Student: The target is a TetR/AcrR family transcriptional regulator: MSALNEESRQIVASLAQRVGPDADTARIAQAIVSTLQAIDAALTPIIGQQGVAALYRRSLHLCASRHPRVAHLSDRVQASLDLKALDSVLVTESEADALLFGEVMLTTFYELLTTLIGPSLTARLLRDVWTPSLSDTSAQENSP

The starting antibody Fv, with heavy (HC) and light (LC) chains each numbered sequentially, is: VH: EVKLQESGPSLVKPSQTLSLTCSVTGDSLTLLIISWIRQFPGNRLEYMGFVLLSGVAIYNPSLKSRISITRDTSKNQYYLDLNSVTTEDTAVYYCANTGGSYWGQGTTVTVSS VL: DIELTQSPATLSVTPGNSVSISCRASQSVLFSSGKNFLFWYQQKSHESPRLLIKYATELQSGIPSRFSGSGSGTDFTLSINSVETEDLAVYFCQQGYDTVATFGGGTKLEIK

In silico complex, binder last:
């Protein structure tokens, strides 16, 4: 649809780095879940647990047209992310479909957050999420 | 849908703390982020800061030493405290959501002896 | 921070004619998705600001179609086609790109 922008390229590269070469679907699902866990840790101190869950639910909903097996999950998200449920759905997908889901879901989440708090704050809050090899100091995830 | 209303004193003496309340009513308040904006005589608008659902506040650096923005989730109320006011703080004070689609009616605050 | 410069400061127009108001940002407000975080407001005397245009070009629900926005990056324009007497107001641009938003200085539209 649209050409990858710089933020989308960053997200795709980060996910590829977490996945590694020759990954099966289980490894891809784990990389997506790990990224969402890092996002949750970084954002909960800032927008609250319900705020993160609302953005997650909306992101799942927007992804549902391409990934029908995740559509049901958006209806059940309430106050927290149920990442075990997401993992269970993703491990049944092909490698290509799981990876596409991760790229679209994370990009969608980033864009929704950006409309809420603006590009500068979004980039600052999620900076360490996208560079896991450089994020040995990811203890700053909850720092404003 | 969403309604915002400011309340507080209209007259504050120099060196005192200005304290205002924004009361929020309506549906779908889950991702509502409330900002405080003031308008000086002569129409200039200044964004003062906002408070997130967690209670974390982000402030305009020009005000950071004097400003506090807080909230009470049980009352859907948001509070502005501005310390050590001077006549330069005379303004109309608004609360609004960060997207700008909802604004309160504004409350005029005069800082005078 | 991102400074916004509006021009002109005052504009007089006869009803039925069209006007344009300029807003220039000191830094780009274009986000990599293609959205410009630039917003236009109308403020009538003794009223709060009213959102007209979001993301530089998107007309807010309930706003007459004679209002439109254009531009990208650092240069933006609010256009009012066939100005009406009720359009007497001050118009502001605002950026939402930076952590703390800033407003332009305003453009006062007077009706002849």
């Amino acid at each position: 649809m649209s050409a990858l922008n710089e933020e989308s390229r960053q997200i795709v590269a980060s996910l590829a780095q977490r996945v590694g070469p020759d990954a099966d679907t289980a490894r891809i699902a784990q990389a997506i879940v790990s990224t969402l866990q890092a996002i949750d840790a970084a954002l909960t101190p800032i927008i609250g647990q319900q705020g993160v869950a609302a953005l997650y639910r909306r992101s799942l909903h927007l992804c549902a047209s391409r990934h029908p097996r995740v559509a049901h999950l958006s209806d059940r998200v309430q106050a927290s992310l149920d990442l075990k449920a997401l993992d269970s759905v993703l491990v049944t997908e092909s490698e290509a479909d799981a990876l596409l889901f991760g790229e679209v879901m994370l990009t969608t989440f980033y864009e929704l957050l950006t409309t809420l708090i603006g590009p500068s704050l979004t980039a600052r809050l999620l900076r360490d999420v996208w560079t896991p090899s450089l994020s040995d100091t990811s203890a700053q995830e909850n720092s404003p | 849908e969403v309604k915002l209303q400011e309340s507080g004193p209209s007259l504050v003496k120099p060196s005192q703390t200005l304290s205002l309340t924004c009361s929020v009513t309506g549906d779908s308040l889950t991702l509502l982020i409330i900002s405080w904006i003031r308008q000086f005589p002569g129409n200039r608008l200044e964004y003062m800061g906002f408070v997130l659902l967690s209670g974390v506040a982000i402030y305009n650096p020009s005000l950071k030493s004097r400003i506090s923005i807080t909230r009470d989730t049980s009352k859907n109320q948001y509070y502005l405290d501005l310390n050590s006011v001077t006549t330069e703080d005379t303004a109309v004070y608004y609360c609004a959501n960060t997207g700008g689609s909802y604004w309160g009616q504004g409350t005029t605050v005069t800082v005078s002896s | 921070d991102i400074e916004l410069t509006q021009s002109p400061a005052t504009l007089s127009v006869t009803p039925g004619n069209s006007v344009s108001i300029s807003c220039r940002a000191s830094q780009s407000v274009l986000f990599s998705s293609g959205k410009n975080f630039l917003f236009w407001y109308q403020q009538k005397s003794h009223e709060s600001p009213r959102l007209l245009i979001k993301y530089a070009t998107e007309l807010q629900s309930g706003i007459p179609s004679r209002f439109s926005g254009s531009g990208s990056g650092t240069d933006f324009t609010l256009s009012i086609n066939s100005v009406e007497t009720e359009d007497l107001a001050v118009y502001f641009c605002q950026q939402g790109y930076d952590t703390v938003a800033t407003f332009g200085g305003g453009t006062k539209l007077e009706i002849k």

All structures and binding changes here are computational predictions, not measurements.

Following HC L52F/LC F31Y, how does the binder compare with the starting design?

Tutor: It is predicted to bind better and becomes the parent for the next trial. HC Leu52 rests on target Ile46, while the larger Phe also reaches Ile47 and Ile117, a hydrophobic patch suited to a ring. LC Tyr31 keeps the contacts with target Glu7, Thr114 and Pro119 but trades Tyr110 for Glu111, with which it forms a hydrogen bond. Both swaps look useful, but their contributions can't be separated.

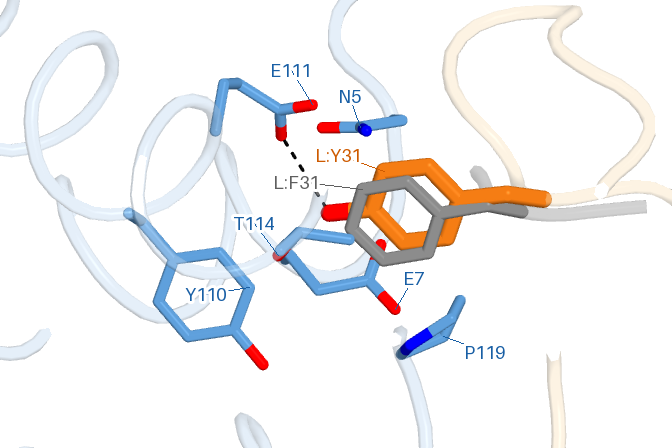
LC F31Y, with the old side chain gray, the new one orange and target residues blue, including Glu7, Glu111, Thr114 and Pro119. Here and below, any dashes link polar atoms that lie close in one sampled model; the discussion ignores those that don't recur across predictions.

Student: If we make LC S32N, do we lose affinity?

Tutor: Yes, predicted affinity falls. LC Ser32 hydrogen-bonds to target Asn5 and Glu7. Asn touches target Asn5 and Glu6 but keeps only the bond to Glu7, and LC Tyr31 loses its bond to target Glu111. The shorter Ser probably fits this polar network better, and it stays.

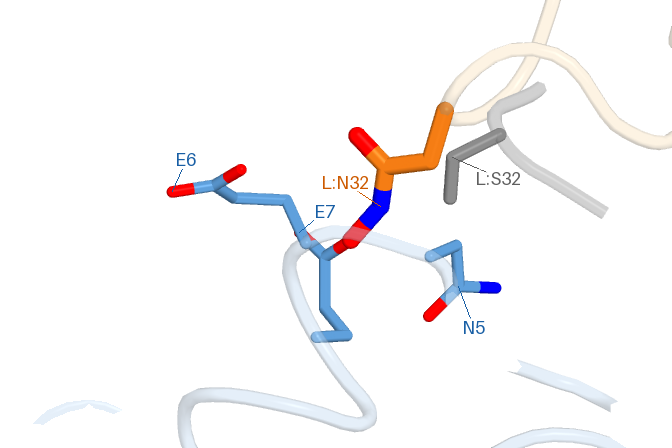
LC S32N beside target Asn5, Glu6 and Glu7.

Student: How would you characterise the impact of LC F37H on the bound state?

Tutor: The modelled bound state is greatly destabilised. LC Phe37 lies against target Thr114, Thr115 and Pro119. The smaller, more polar His may cover that surface poorly, but it can't be placed reliably, so its contacts are unknown.

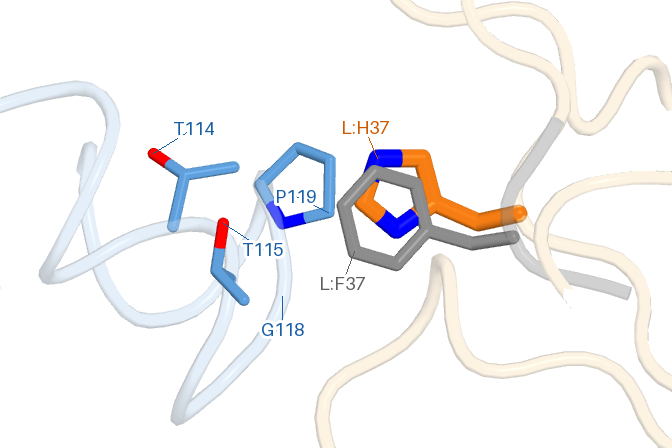
LC F37H with target Thr114, Thr115, Gly118 and Pro119.

Student: True or false: LC Y97E strengthens binding to the target.

Tutor: False; predicted binding gets much weaker. Glu preserves Tyr's contact with target Pro119 and its backbone hydrogen bonds to Ser120, even adding a bond there, so the local contacts don't explain the drop. Elsewhere, LC Tyr31 lets go of target Glu111, and LC Ser32 loses its bond to target Asn5. Replacing the ring with a charge may unsettle that neighbouring loop.

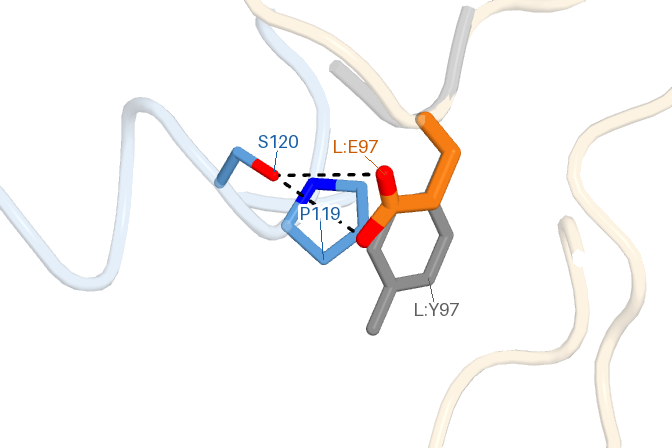
LC Y97E next to target Pro119 and Ser120.

Student: Would HC G99Q be a gain or a loss for binding?

Tutor: A predicted gain, and it joins the parent. HC Gly99 has no consistent contact, while Gln brushes target Thr115 and Leu116. Next door, HC Thr98 gains a hydrogen bond to the backbone of target Leu116. Some of the benefit may therefore come from how the loop sits.

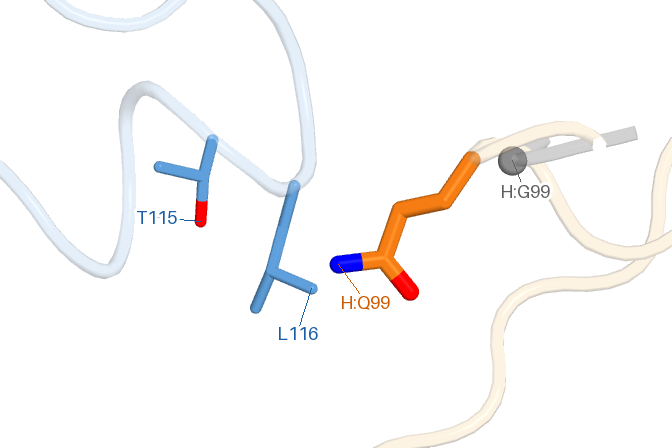
HC G99Q near target Thr115 and Leu116.

Student: Following HC L53Q/LC D98V, how does the binder compare with the parent?

Tutor: It is expected to bind comparably, and neither swap is kept. HC Leu53 sits against target Gln50, whereas Gln only skims Ile47, Gln50 and Gly51. At LC 98, Val can't reproduce Asp's hydrogen bond to target Ser120, and LC Tyr97 also loses a bond to that serine. These contacts seem dispensable, unless the swaps offset each other.

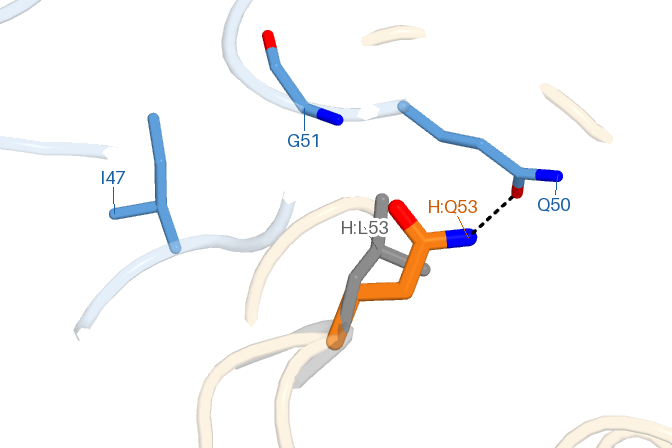
HC L53Q with target Ile47, Gln50 and Gly51.

Student: If we make LC F37Y, does affinity drop?

Tutor: Yes, computed affinity falls, so Phe stays. Both rings contact target Thr114 and Pro119, and LC Thr99 even gains a hydrogen bond to target Arg124. The contacts leave the loss unexplained, though the added hydroxyl may be crowded or lack a partner.

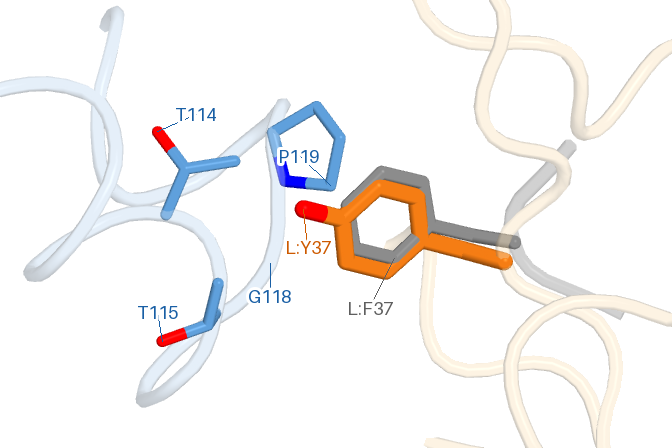
LC F37Y beside target Thr114, Thr115, Gly118 and Pro119.

Student: What does LC F37T do to the bound state?

Tutor: It is predicted to destabilise it severely. The position of Thr is too uncertain to assign contacts. A short, branched side chain probably can't span target Thr114 and Pro119 as the flat Phe ring does.

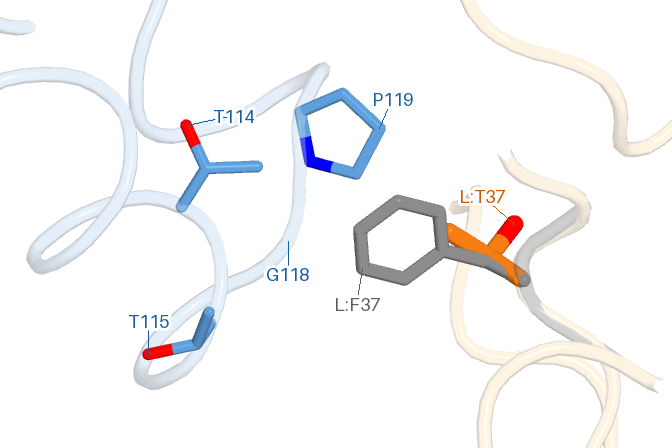
LC F37T near target Thr114, Thr115, Gly118 and Pro119.

Student: True or false: LC S32M/F37Y strengthens binding.

Tutor: False; modelled binding is far weaker. LC Met32 touches target Glu6 and Glu7 but gives up Ser's hydrogen bonds to Asn5 and Glu7, while LC Tyr31 shifts from target Glu111 to Tyr110. LC Tyr37 still meets target Thr114 and Pro119. Since LC F37Y alone costs less on the same parent, Met probably adds harm by disrupting the polar network.

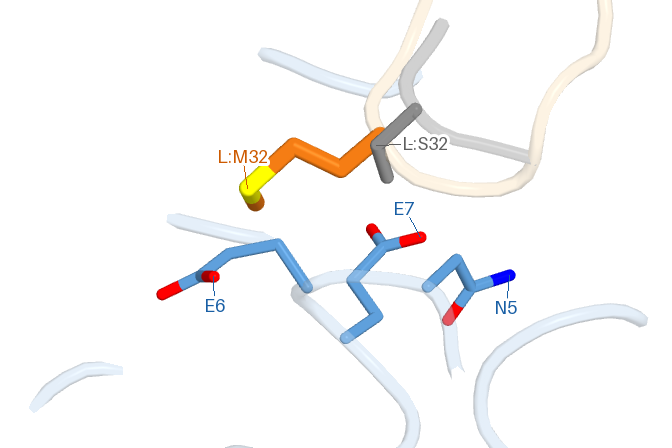
LC S32M with target Asn5, Glu6 and Glu7.

Student: Would HC Q99I be a gain or a loss?

Tutor: A predicted loss, so Gln remains. Ile presses against target Leu116, which Gln only grazes, and LC Tyr55 picks up target Thr115. However, HC Thr98 loses its hydrogen bond to the target's Leu116 backbone. Ile branches close to the main chain, which may shift the loop and cost more than the added packing repays.

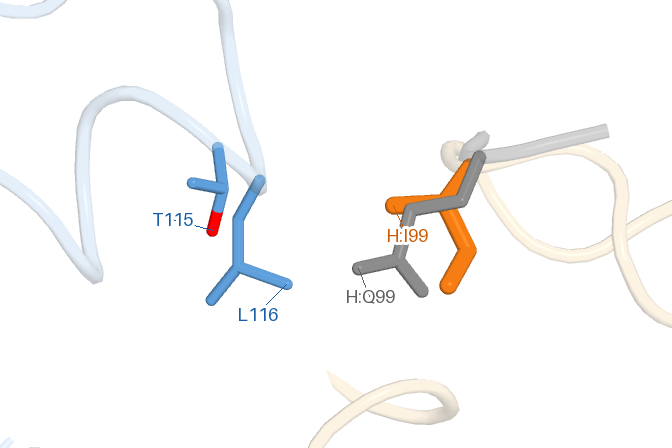
HC Q99I beside target Thr115 and Leu116.

Student: Following HC T30G, how does binding compare with the parent's?

Tutor: It is predicted to be better, and the swap is carried forward. HC Thr30 makes no lasting contact, and Gly only just reaches target Ala54, but neighbouring HC Leu31 now lies against target Arg58. Glycine's small size and backbone freedom may let the loop settle closer to that helix.

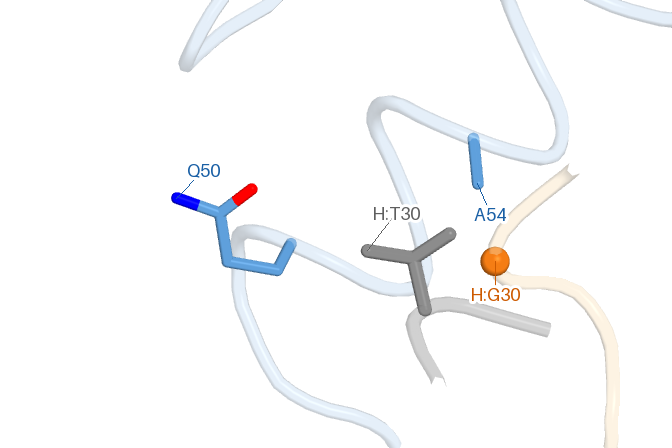
HC T30G near target Gln50 and Ala54.

Student: If we make HC Q99R, do we lose affinity?

Tutor: Yes, predicted affinity falls sharply. In this parent HC Gln99 rests on target Leu116, while Arg merely brushes Thr115 and Leu116. HC Leu31 also loses target Arg58. New contacts, from HC Ile33 to target Leu116 and from HC Ser54 to target Pro45 and Ile46, don't compensate. A long, charged side chain may be hard to accommodate beside that leucine.

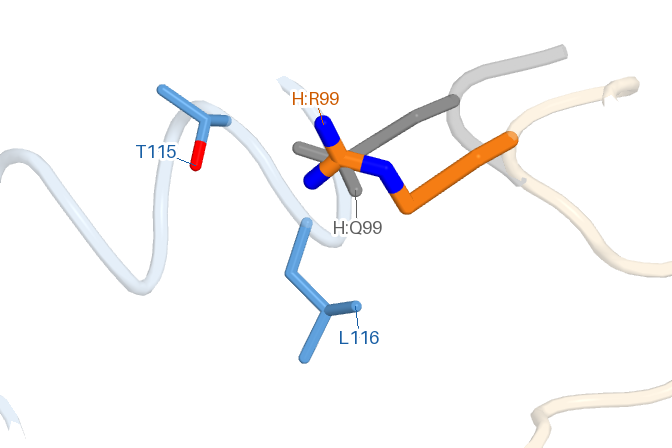
HC Q99R with target Thr115 and Leu116.

Student: How would you characterise the impact of LC F37S/Y55L on the bound state?

Tutor: The computed bound state is strongly destabilised. In the parent, LC Phe37 covers target Thr114 and Pro119, and LC Tyr55 lightly touches target Thr115. Neither replacement can be located with confidence. Earlier trials make the loss of Phe the likelier cause, but this pair doesn't isolate it.

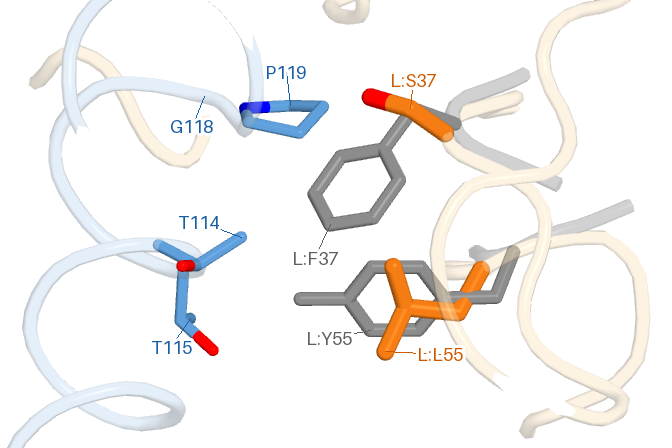
LC F37S/Y55L with target Thr114, Thr115, Gly118 and Pro119.

Student: True or false: LC D98N strengthens binding.

Tutor: False; predicted binding is essentially unchanged, and Asp stays. LC Asp98 has only a glancing contact with target Ser120 in this parent, while Asn hydrogen-bonds to it. Such a bond may bring little if it simply replaces one to water.

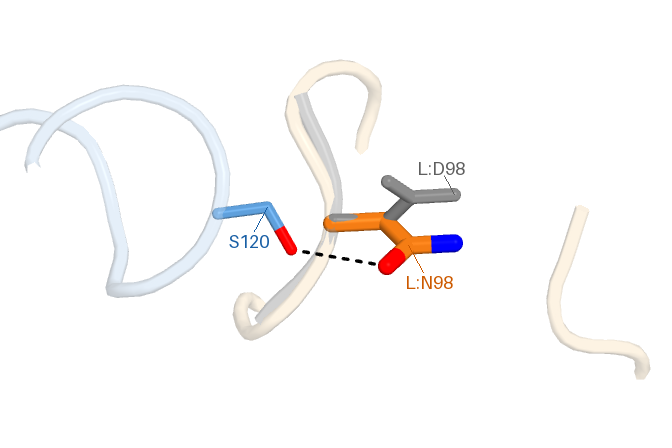
LC D98N beside target Ser120.

Student: Would HC V56I/I58K be a gain or a loss?

Tutor: Neither one, by prediction, so the parent stands. HC Ile56 contacts target Ile46 just as Val does. HC Lys58 leans on target Leu121, which Ile scarcely reaches. HC Phe52 also gains target Leu121, and LC Asp98 bonds to target Ser120. The extra contacts bring no clear benefit, perhaps because partly burying Lys has a cost.

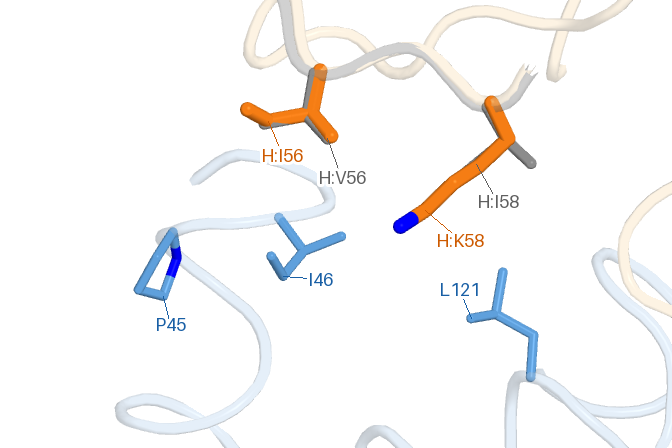
HC V56I/I58K near target Pro45, Ile46 and Leu121.

Student: Following HC T98F/LC S33T, how does the binder compare with the parent?

Tutor: It is predicted to bind far worse. HC Phe98 reaches target Ile117 but can't make Thr's hydrogen bond to the Leu116 backbone. HC Gln99 loses target Leu116, and HC Leu31 loses target Leu55 and Arg58, although HC Phe52 and HC Ser54 gain contacts. LC Thr33 settles against target Glu111, where Ser only skims Asn5 and Glu111. The bulky Phe plausibly displaces the heavy-chain loops, but neither swap is tested alone.

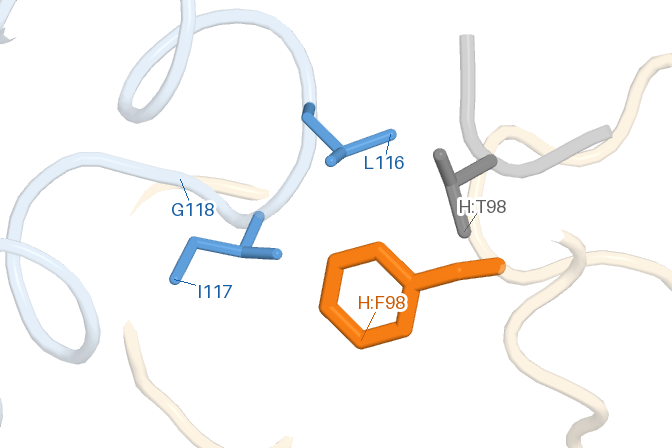
HC T98F with target Leu116, Ile117 and Gly118.

Student: Which design is best overall?

Tutor: The one carrying HC T30G/L52F/G99Q and LC F31Y. It is predicted to bind far better than the start, with a confidently modelled interface.

Its sequence is: VH: EVKLQESGPSLVKPSQTLSLTCSVTGDSLGLLIISWIRQFPGNRLEYMGFVFLSGVAIYNPSLKSRISITRDTSKNQYYLDLNSVTTEDTAVYYCANTQGSYWGQGTTVTVSS VL: DIELTQSPATLSVTPGNSVSISCRASQSVLYSSGKNFLFWYQQKSHESPRLLIKYATELQSGIPSRFSGSGSGTDFTLSINSVETEDLAVYFCQQGYDTVATFGGGTKLEIK

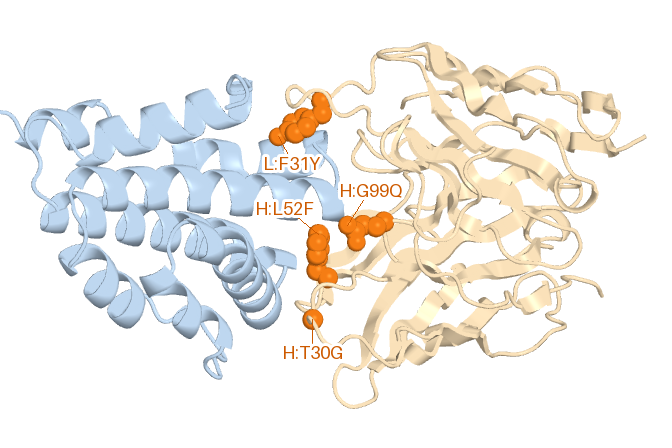
The whole final complex, with the target pale blue, the binder pale orange and side chains that differ from the start as orange spheres.

Student: What does this target want from a binder?

Tutor: On the heavy chain, the predictions favor hydrophobic packing supported by hydrogen bonds to the target's backbone. HC Phe52 covers target Ile46, Ile47 and Ile117, and HC Phe50 meets target Leu121. HC Leu31, with Gly before it, lies along target Ala54, Leu55 and Arg58. The small, polar HC Ser54 and HC Thr98 bond to the backbone at target Ile46 and Leu116 respectively, and neutral Gln suits HC 99 better than Gly, Ile or Arg.

On the light chain, they favor aromatic rings around target Pro119: LC Tyr31, which also bonds to target Glu111, LC Tyr97, whose backbone holds target Ser120, and LC Phe37. Small LC Ser32 supplies hydrogen bonds to target Asn5 and Glu7.

HC 53, 56 and 58 and LC 98 tolerate the swaps tried, without clear gain. The predictions argue against replacing LC Phe37, even with Tyr, enlarging LC Ser32, putting Glu at LC 97 or Arg at HC 99, and probably adding bulk at HC 98.